Engineer: The target is nucleoid-associated protein DBW65_00965 from Alphaproteobacteria: MKNMLNMLKQAQEMKSNFAKLKQNIENTFFFGESSDGFVKVKVNGKGLLVDLSILYEDNNSMDQVEESVKYAYSDAKKKSDEFCESEMNKATGGMSLPFDMKSFL
The starting antibody Fv, numbered sequentially along each chain, is: VH: EVQLVESGGGLVQPGGSLRLSCSASGFTFSDYFMHWVRQVPGKGLVWISFTTPDGSRTAYADSVRGRFIISRDNAKNTLYLEMNNLRGEDTAVYYCARSSAEDYDWGQGTLVTVSS VL: DIQLTQSPDSLAVSLGERATINCKSSQSYRLLRPAESLLNWYQQRPGQPPRLLIHWGSERASGVPDRFSGSGFGTDFTLTITSLQAEDVAIYYCQQDVRGRLTFGQGTKLEIK

Backbone model:
């Protein structure tokens, strides 16, 4: 009876902490840039593309623009992934879990 | 620590020339756009020129196009501004600045005075 | 060519009060989020180089207190300083970065009333 109440309390605390973790990850932003500097992106901690700025000229080919967009996104995504992994490690104390926490989020 | 140190400013007569340098340290210089921005004492900031991280593209404000030449030497971590045919309106503090998606940092500036 | 017009040219605000500085861009076409994603705010204290406060319209730079905030809609942008402190006496500039070309507003001088 007291053990069951303690287990329910611990489950509620874990659920609350997980919700705070998701919110922190979703509301943290990372920025990427193409090597020529004309494409800039903003992603959140889940890797969602939040904003995009393409500073193209009329003489740019669409292939160049497409490559610059991919580069800029990859740059921001790398930072986002590192942050997400760091936050997961802090939330779990570095413990190995039986499932992929990133996919669960 | 990011450091940008401008040098080469001074007093010059109208029609004269100067070459400014900006020495960079504490970051990977070749990853950044580099800029020159000037400020007439007591006035606002005015962008002059940029060069891309690899130096392959440059651009200039209309007021200096054809008179100023920006360049960079990534092996020496140095940005340059060659100023020719100087005029009184070019009198200002000249700042070196770096930029990227998340960073905008400035040097302390070097004063250029164009006066007879 | 983009022009940035700040208002007011100067203002005086009491310690602990709110200061509001506006910046208007002359152009907003050909960008997915016009100008908003490229607008920066700088603080320049007397005798010092400019310091980045806000980038990407609303993102505080590292080490900038949360009493500074940026917002914008269309071509209209705002820097807000709450709980004004003596160290906030400076000139504030808005700036856009379009294809590496930097455009600055004329500056707004902030003083303590």
């Amino acid at each position: 009876m007291k053990n069951m109440l303690n287990m329910l309390k611990q489950a509620q605390e874990m659920k609350s902490n997980f919700a705070k973790l998701k919110q922190n990850i979703e509301n943290t932003f990372f920025f990427g840039e193409s090597s020529d500097g004309f494409v800039k992106v903003k992603v959140n901690g889940k890797g969602l593309l939040v904003d995009l700025s393409i500073l193209y000229e009329d003489n740019n080919s669409m292939d160049q623009v497409e490559e610059s967009v991919k580069y800029a996104y990859s740059d921001a995504k790398k930072k986002s992934d590192e942050f997400c992994e760091s936050e997961m490690n802090k939330a779990t104390g570095g413990m190995s879990l039986p499932f992929d926490m990133k996919s669960f989020l | 620590e990011v450091q940008l140190v401008e040098s080469g400013g001074g007093l010059v007569q109208p029609g004269g020339s100067l070459r400014l340098s900006c020495s960079a340290s504490g970051f990977t210089f070749s990853d950044y756009f580099m800029h020159w921005v000037r400020q007439v004492p007591g006035k606002g900031l005015v962008w002059i020129s940029f060069t891309t991280p690899d130096g392959s593209r440059t651009a200039y404000a209309d007021s200096v196009r054809g008179r100023f030449i920006i360049s960079r030497d990534n092996a020496k971590n140095t940005l340059y501004l060659e100023m020719n045919n100087l005029r009184g309106e070019d009198t200002a503090v000249y700042y070196c600045a770096r930029s990227s998606a998340e960073d905008y940092d400035w040097g302390q500036g070097t004063l250029v005075t164009v006066s007879s | 060519d983009i022009q940035l017009t700040q208002s007011p040219d100067s203002l005086a605000v009491s310690l602990g009060e709110r200061a509001t500085i506006n910046c208007k861009s002359s152009q907003s076409y050909r960008l997915l989020r016009p100008a908003e994603s490229l607008l920066n705010w700088y603080q320049q204290r007397p005798g010092q180089p400019p310091r980045l406060l806000i980038h990407w319209g609303s993102e505080r730079a590292s080490g900038v207190p949360d009493r500074f905030s940026g917002s914008g809609f269309g071509t209209d942008f705002t820097l807000t300083i709450t709980s004004l402190q003596a160290e906030d006496v400076a000139i504030y500039y808005c700036q856009q970065d379009v294809r590496g070309r930097l455009t600055f507003g004329q500056g707004t001088k902030l003083e303590i009333k």

Analyst: All structures and binding outcomes here are computer predictions, not measurements.

Engineer: What happens with VH Ser100→Thr / VL Leu32→Asn / VL Asp97→Tyr?

Analyst: Predicted affinity decreases sharply, and the complex cannot be placed reliably. In the starting design, VH Ser100 only grazes target Glu33 and VL Leu32 has no steady partner, but VL Asp97 forms a salt bridge with target Lys40. Removing that charge is a plausible cause, though the three substitutions cannot be separated.

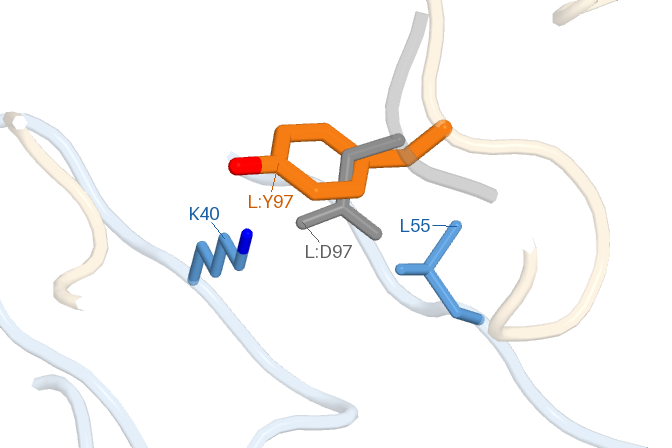
VL Asp97→Tyr, overlaid on the earlier pose near target Lys40 and Leu55, with the old side chain gray, the new one orange and target residues blue. These views use one predicted model apiece and draw its polar contacts as dashes; only those that persist from model to model count as bonds in the text.

Engineer: And VL Leu38→Trp / VL Arg99→Lys?

Analyst: Predicted binding is stronger, making this mutant the incumbent. In CDR-L1, Leu38 rests against target Ser53 and Leu55; the larger tryptophan also reaches Phe38 and Lys40 and hydrogen-bonds to Ser53. In CDR-L3, Lys99 keeps arginine's contacts and adds a salt bridge to target Glu57. Either substitution could contribute.

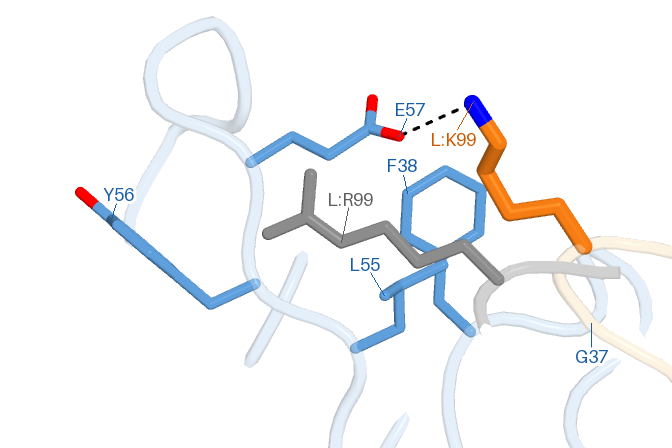
VL Arg99→Lys beside target Phe38, Leu55 and Glu57.

Engineer: How does VL Pro34→Ser / VL Trp38→Gln / VL Lys99→Arg compare?

Analyst: It is computed to be unfavorable. VL Gln38 retains only target Leu55 from tryptophan's broad footprint, VL Arg99 lacks the salt bridge to target Glu57, and VL Ser34 gives up proline's contact with target Ser53. The loss of aromatic surface may matter, but it is not isolated.

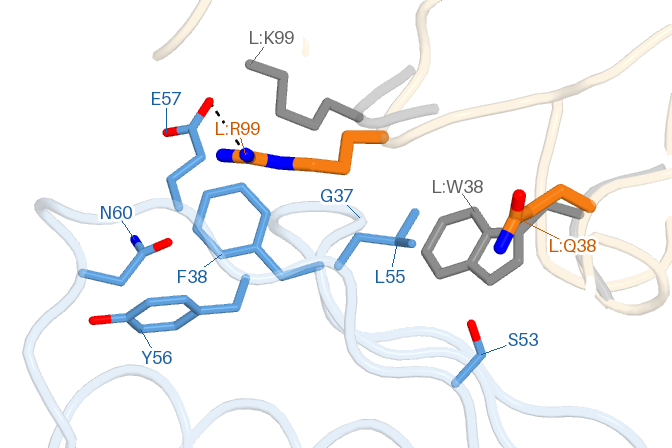
VL Lys99→Arg and VL Trp38→Gln with target Phe38, Ser53, Leu55 and Glu57.

Engineer: What about VH Pro53→His / VL Pro34→Phe / VL Lys99→Ser?

Analyst: Predicted affinity decreases. VH His53 sits closer against target Ser35 than proline does, but VL Phe34 loses target Ser53. VL Ser99, short and uncharged, keeps target Phe38 while losing Leu55 and the Glu57 salt bridge, which suggests that this position needs reach.

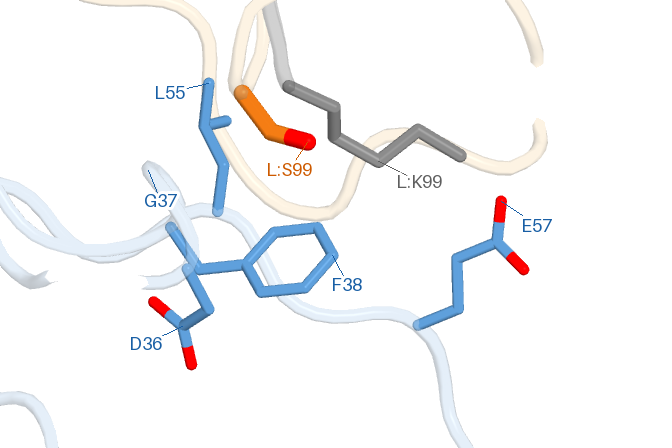
VL Lys99→Ser near target Phe38, Leu55 and Glu57.

Engineer: Next is VH Phe33→Leu / VL Arg33→Lys / VL His55→Gln.

Analyst: Predicted binding is much weaker, with no dependable docking arrangement. In the incumbent, VH Phe33 lies against the target loop from Ser35 to Gly37, VL Arg33 hydrogen-bonds to target Ser53 through backbone, and framework VL His55 touches target Phe31. Removing both rings may cost packing, but the blame cannot be assigned.

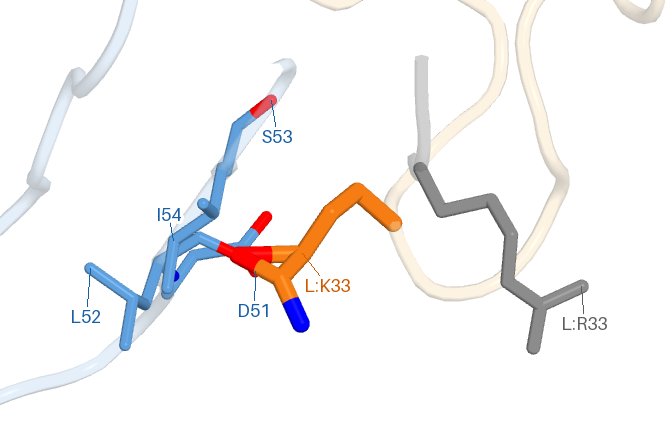
VL Arg33→Lys beside target Asp51, Leu52, Ser53 and Ile54.

Engineer: What does VH Ser100→Trp / VL Pro34→Ser / VL Val98→Tyr do?

Analyst: Predicted affinity increases, and this becomes the incumbent. Where serine only skims target Glu33 and Asp75, Trp100 in CDR-H3 spans Glu33, Ser34, Ser35 and the helix residues Tyr71 and Asp75, hydrogen-bonding to the last. VL Tyr98 keeps valine's contact with target Leu55 and adds a hydrogen bond to Glu57. VL Ser34 has little contact, so the gain probably comes from the aromatics, each offering both a broad face and a hydrogen-bond donor.

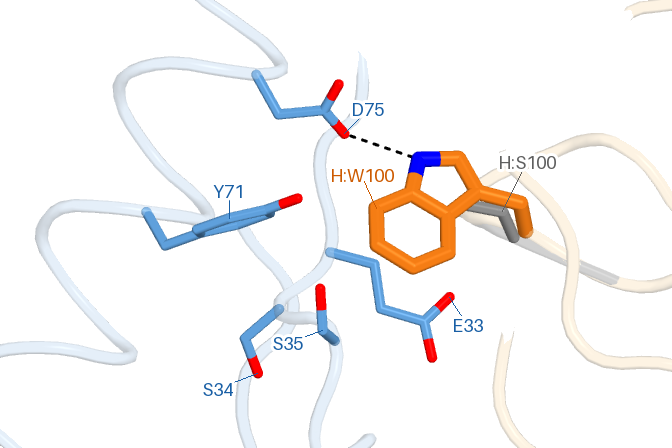
VH Ser100→Trp among target Glu33, Ser34, Ser35, Tyr71 and Asp75.

Engineer: And VH Arg57→Gly / VL Trp56→Phe?

Analyst: The pair is computed to be unfavorable. Glycine removes the hydrogen bond from VH Arg57 to the backbone of target Asp36. In CDR-L2, Phe56 covers the same target strand residues as tryptophan, Phe31, Lys40, Val41, Lys42 and Asp51, but has no ring NH to donate to Asp51. Either lost bond could account for the decline.

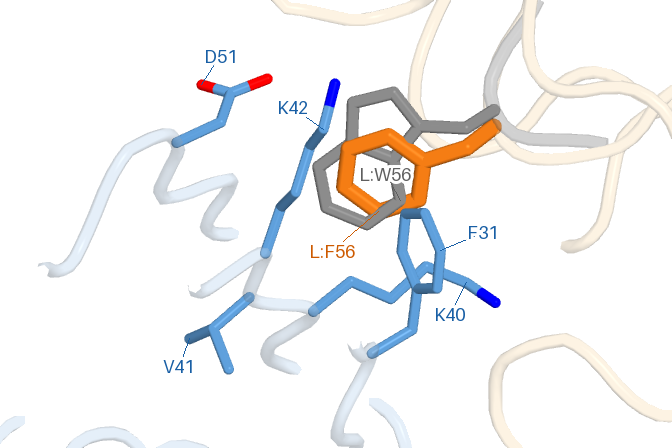
VL Trp56→Phe against target Phe31, Lys40, Val41, Lys42 and Asp51.

Engineer: How about VH Tyr104→Phe / VL Tyr29→Met / VL Leu31→Phe?

Analyst: There is a large decrease in predicted affinity, and the binding mode becomes uncertain. In the incumbent, VH Tyr104 hydrogen-bonds to target Lys40, which phenylalanine's side chain cannot do, and VL Leu31 leans on target Leu55. VL Tyr29 has no stable target contact, although it might support its own loop. These contacts do not identify a cause.

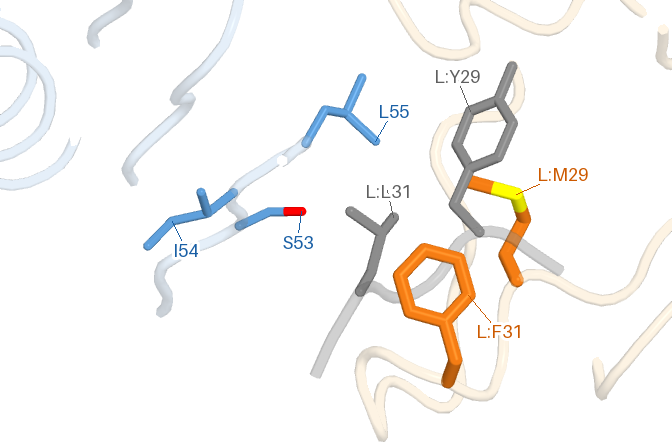
VL Leu31→Phe and VL Tyr29→Met, overlaid on the earlier pose near target Ser53, Ile54 and Leu55.

Engineer: What follows from VL Trp56→Gln / VL Glu59→Ser / VL Tyr98→Val?

Analyst: Weaker predicted binding. VL Gln56 holds only target Phe31, giving up the rest of the strand surface and the Asp51 hydrogen bond. VL Ser59 loses the salt bridge to target Lys42, and VL Val98 the hydrogen bond to target Glu57. All three are smaller and shed polar interactions, so the cost may be shared.

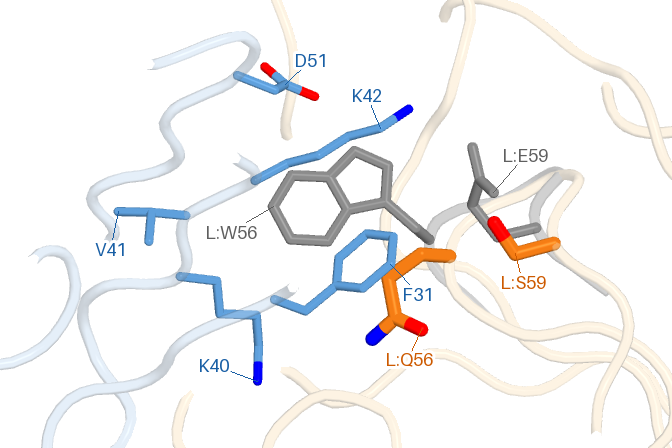
VL Trp56→Gln and VL Glu59→Ser near target Phe31, Lys40, Lys42 and Asp51.

Engineer: And VH Phe33→Tyr / VH Tyr104→Phe?

Analyst: Predicted affinity is essentially unchanged, so the incumbent stays. VH Tyr33 gains a hydrogen bond to the backbone of target Ser35 but leaves Gly37, while VH Phe104 loses target Lys40. The effects may cancel or both be small. Either way, losing the Tyr104 hydroxyl seems insufficient to explain the earlier collapse.

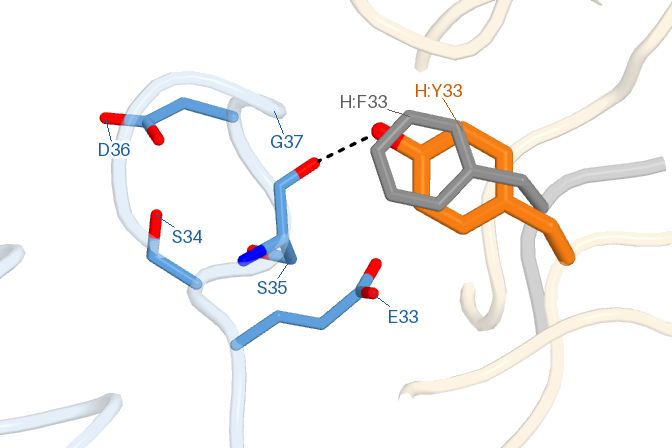
VH Phe33→Tyr beside the target stretch from Glu33 to Gly37.

Engineer: What about VL Leu31→Val / VL Ser34→Thr / VL Tyr98→Leu?

Analyst: The computed effect is about neutral, and the incumbent remains. VL Val31 only brushes the area where leucine meets target Leu55, while VL Thr34 gains a backbone hydrogen bond with target Ser53. VL Leu98 keeps target Leu55 without tyrosine's bond to Glu57, so that bond appears dispensable in this combination.

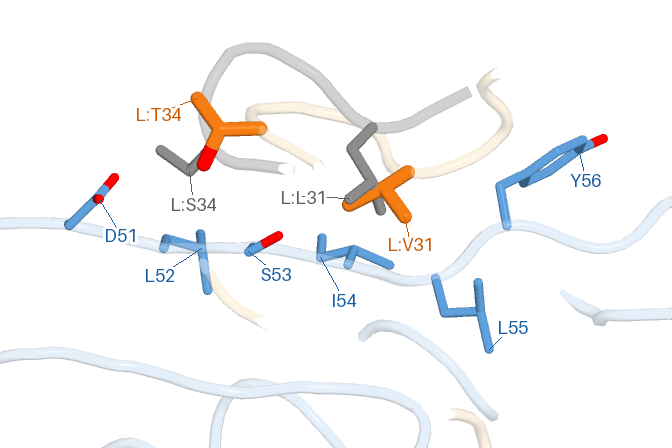
VL Leu31→Val and VL Ser34→Thr along the target stretch from Asp51 to Tyr56.

Engineer: How does VL Leu31→Phe / VL His55→Asp / VL Tyr98→Thr fare?

Analyst: Predicted binding weakens. VL Phe31 contacts target Tyr56 instead of Leu55, and VL Thr98 keeps target Leu55 but loses the Glu57 bond. VL Asp55 drops histidine's contact with target Phe31, plausibly because a short carboxylate is a poor partner for an aromatic face. No single substitution is shown to be responsible.

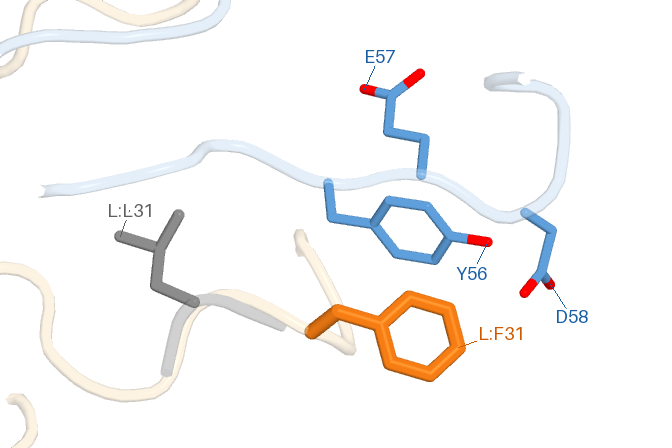
VL Leu31→Phe near target Tyr56, Glu57 and Asp58, with the old binder overlaid on the new pose.

Engineer: Next is VH Pro53→Gln / VL Leu31→Gly / VL Lys99→Arg.

Analyst: This is computed to be favorable and replaces the incumbent. In CDR-H2, Gln53 turns proline's faint contact with target Ser35 into a hydrogen bond. VL Arg99 trades the Glu57 salt bridge for a bond to the backbone of target Asp36, lying along Gly37, Phe38 and Leu55. VL Gly31 gives up target Leu55, perhaps letting its loop adjust, as VL Ser37 now bonds to target Ser53. VH Arg57 also bonds to the target Ser35 backbone, while VH Tyr104 loses its bond to target Lys40. The gain belongs to the combination.

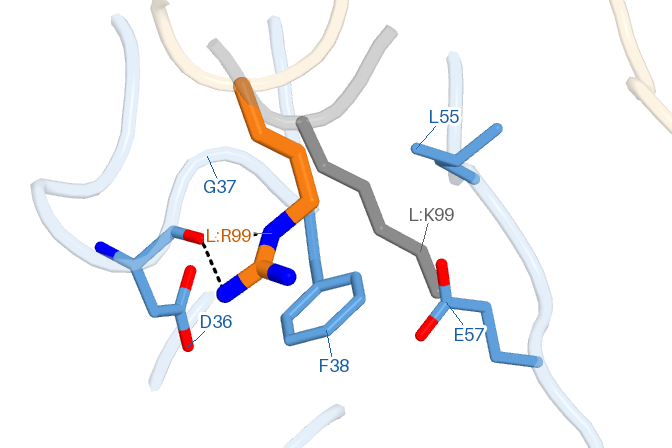
VL Lys99→Arg with target Asp36, Gly37, Phe38, Leu55 and Glu57.

Engineer: And VL Arg30→Tyr / VL Glu36→Gln?

Analyst: Predicted binding stays about level, and neither substitution is carried forward. Neither original residue holds the target steadily. VL Tyr30 picks up target Leu55, while VL Gln36 still has no partner, so an added contact need not bring a net gain.

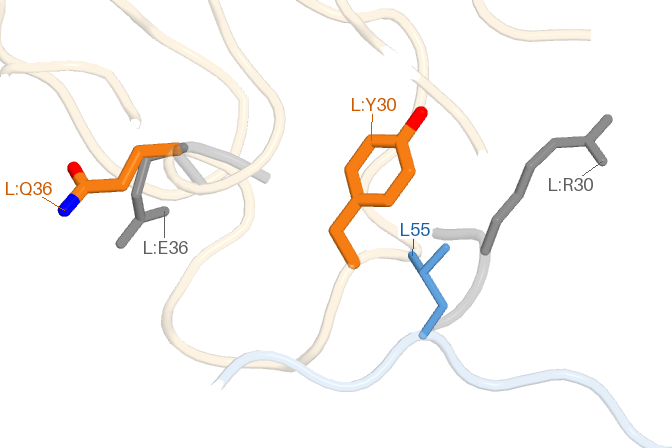
VL Arg30→Tyr and VL Glu36→Gln with target Leu55, the old binder overlaid on the new pose.

Engineer: What does VH Ala101→Ile / VH Tyr104→Ser do?

Analyst: It decreases predicted affinity. VH Ile101 touches target Phe31, Gly32 and Glu33 but loses alanine's backbone hydrogen bond to Glu33, and neighboring VH Trp100 loses target Ser34. The branched side chain may prevent CDR-H3 from sitting close. VH Ser104 also loses tyrosine's light contact with target Lys40, which VL Asp97 now engages in a salt bridge, so isoleucine cannot be blamed alone.

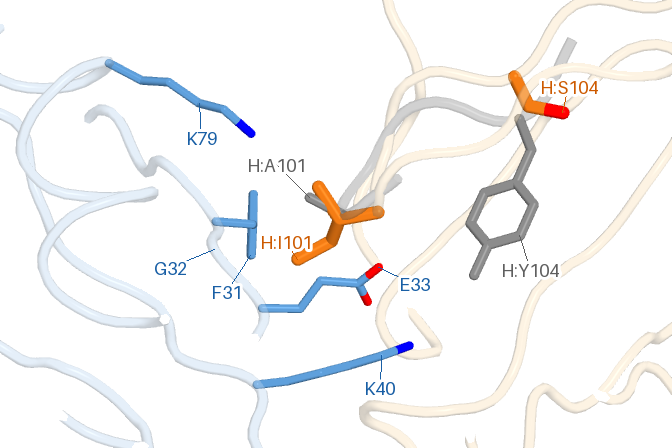
VH Ala101→Ile and VH Tyr104→Ser near target Phe31, Gly32, Glu33, Lys40 and Lys79.

Engineer: Which design is best overall?

Analyst: The incumbent, with a confidently modelled interface and far stronger predicted binding than the start. It carries VH Pro53→Gln / VH Ser100→Trp / VL Leu31→Gly / VL Pro34→Ser / VL Leu38→Trp / VL Val98→Tyr, with VL position 99 back at arginine.
Its sequence is: VH: EVQLVESGGGLVQPGGSLRLSCSASGFTFSDYFMHWVRQVPGKGLVWISFTTQDGSRTAYADSVRGRFIISRDNAKNTLYLEMNNLRGEDTAVYYCARSWAEDYDWGQGTLVTVSS VL: DIQLTQSPDSLAVSLGERATINCKSSQSYRGLRSAESWLNWYQQRPGQPPRLLIHWGSERASGVPDRFSGSGFGTDFTLTITSLQAEDVAIYYCQQDYRGRLTFGQGTKLEIK

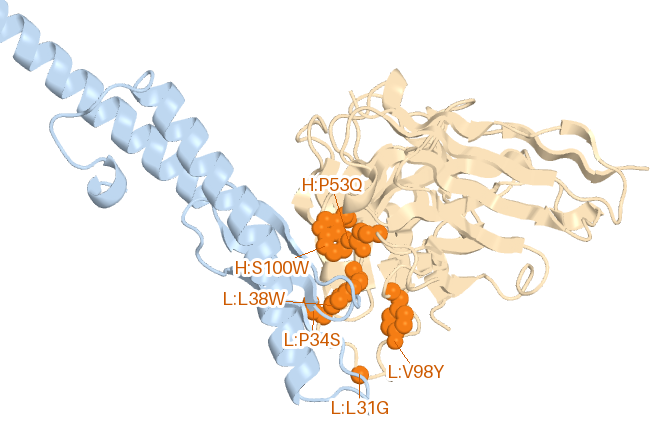
The final complex, with the target pale blue, the binder pale orange and side chains that differ from the start as orange spheres.

Engineer: What does this target want from a binder?

Analyst: The predictions favor tryptophans at three sites: VH 100 between the target's Ser35 loop and Tyr71 and Asp75, VL 38 over target Phe38, Lys40, Ser53 and Leu55, and VL 56 across the strands, donating to target Asp51. Around them, VH Glu102 and VL Glu59 pair with target Lys79 and Lys42, while VH Gln53 and VH Arg57 hydrogen-bond to target Ser35. VL 99 seems to need a long basic side chain, with context deciding between lysine and arginine, and VL 98 a sizable one against target Leu55.

The predictions also favor keeping rings at VH 33 and VL 55, aspartate at VL 97 and a small residue at VH 101. They argue against shrinking VL Trp38 or VL Trp56, stripping their polar neighbors, or putting phenylalanine at VL 31. Every mutant combines substitutions, so these single-position preferences remain inferences.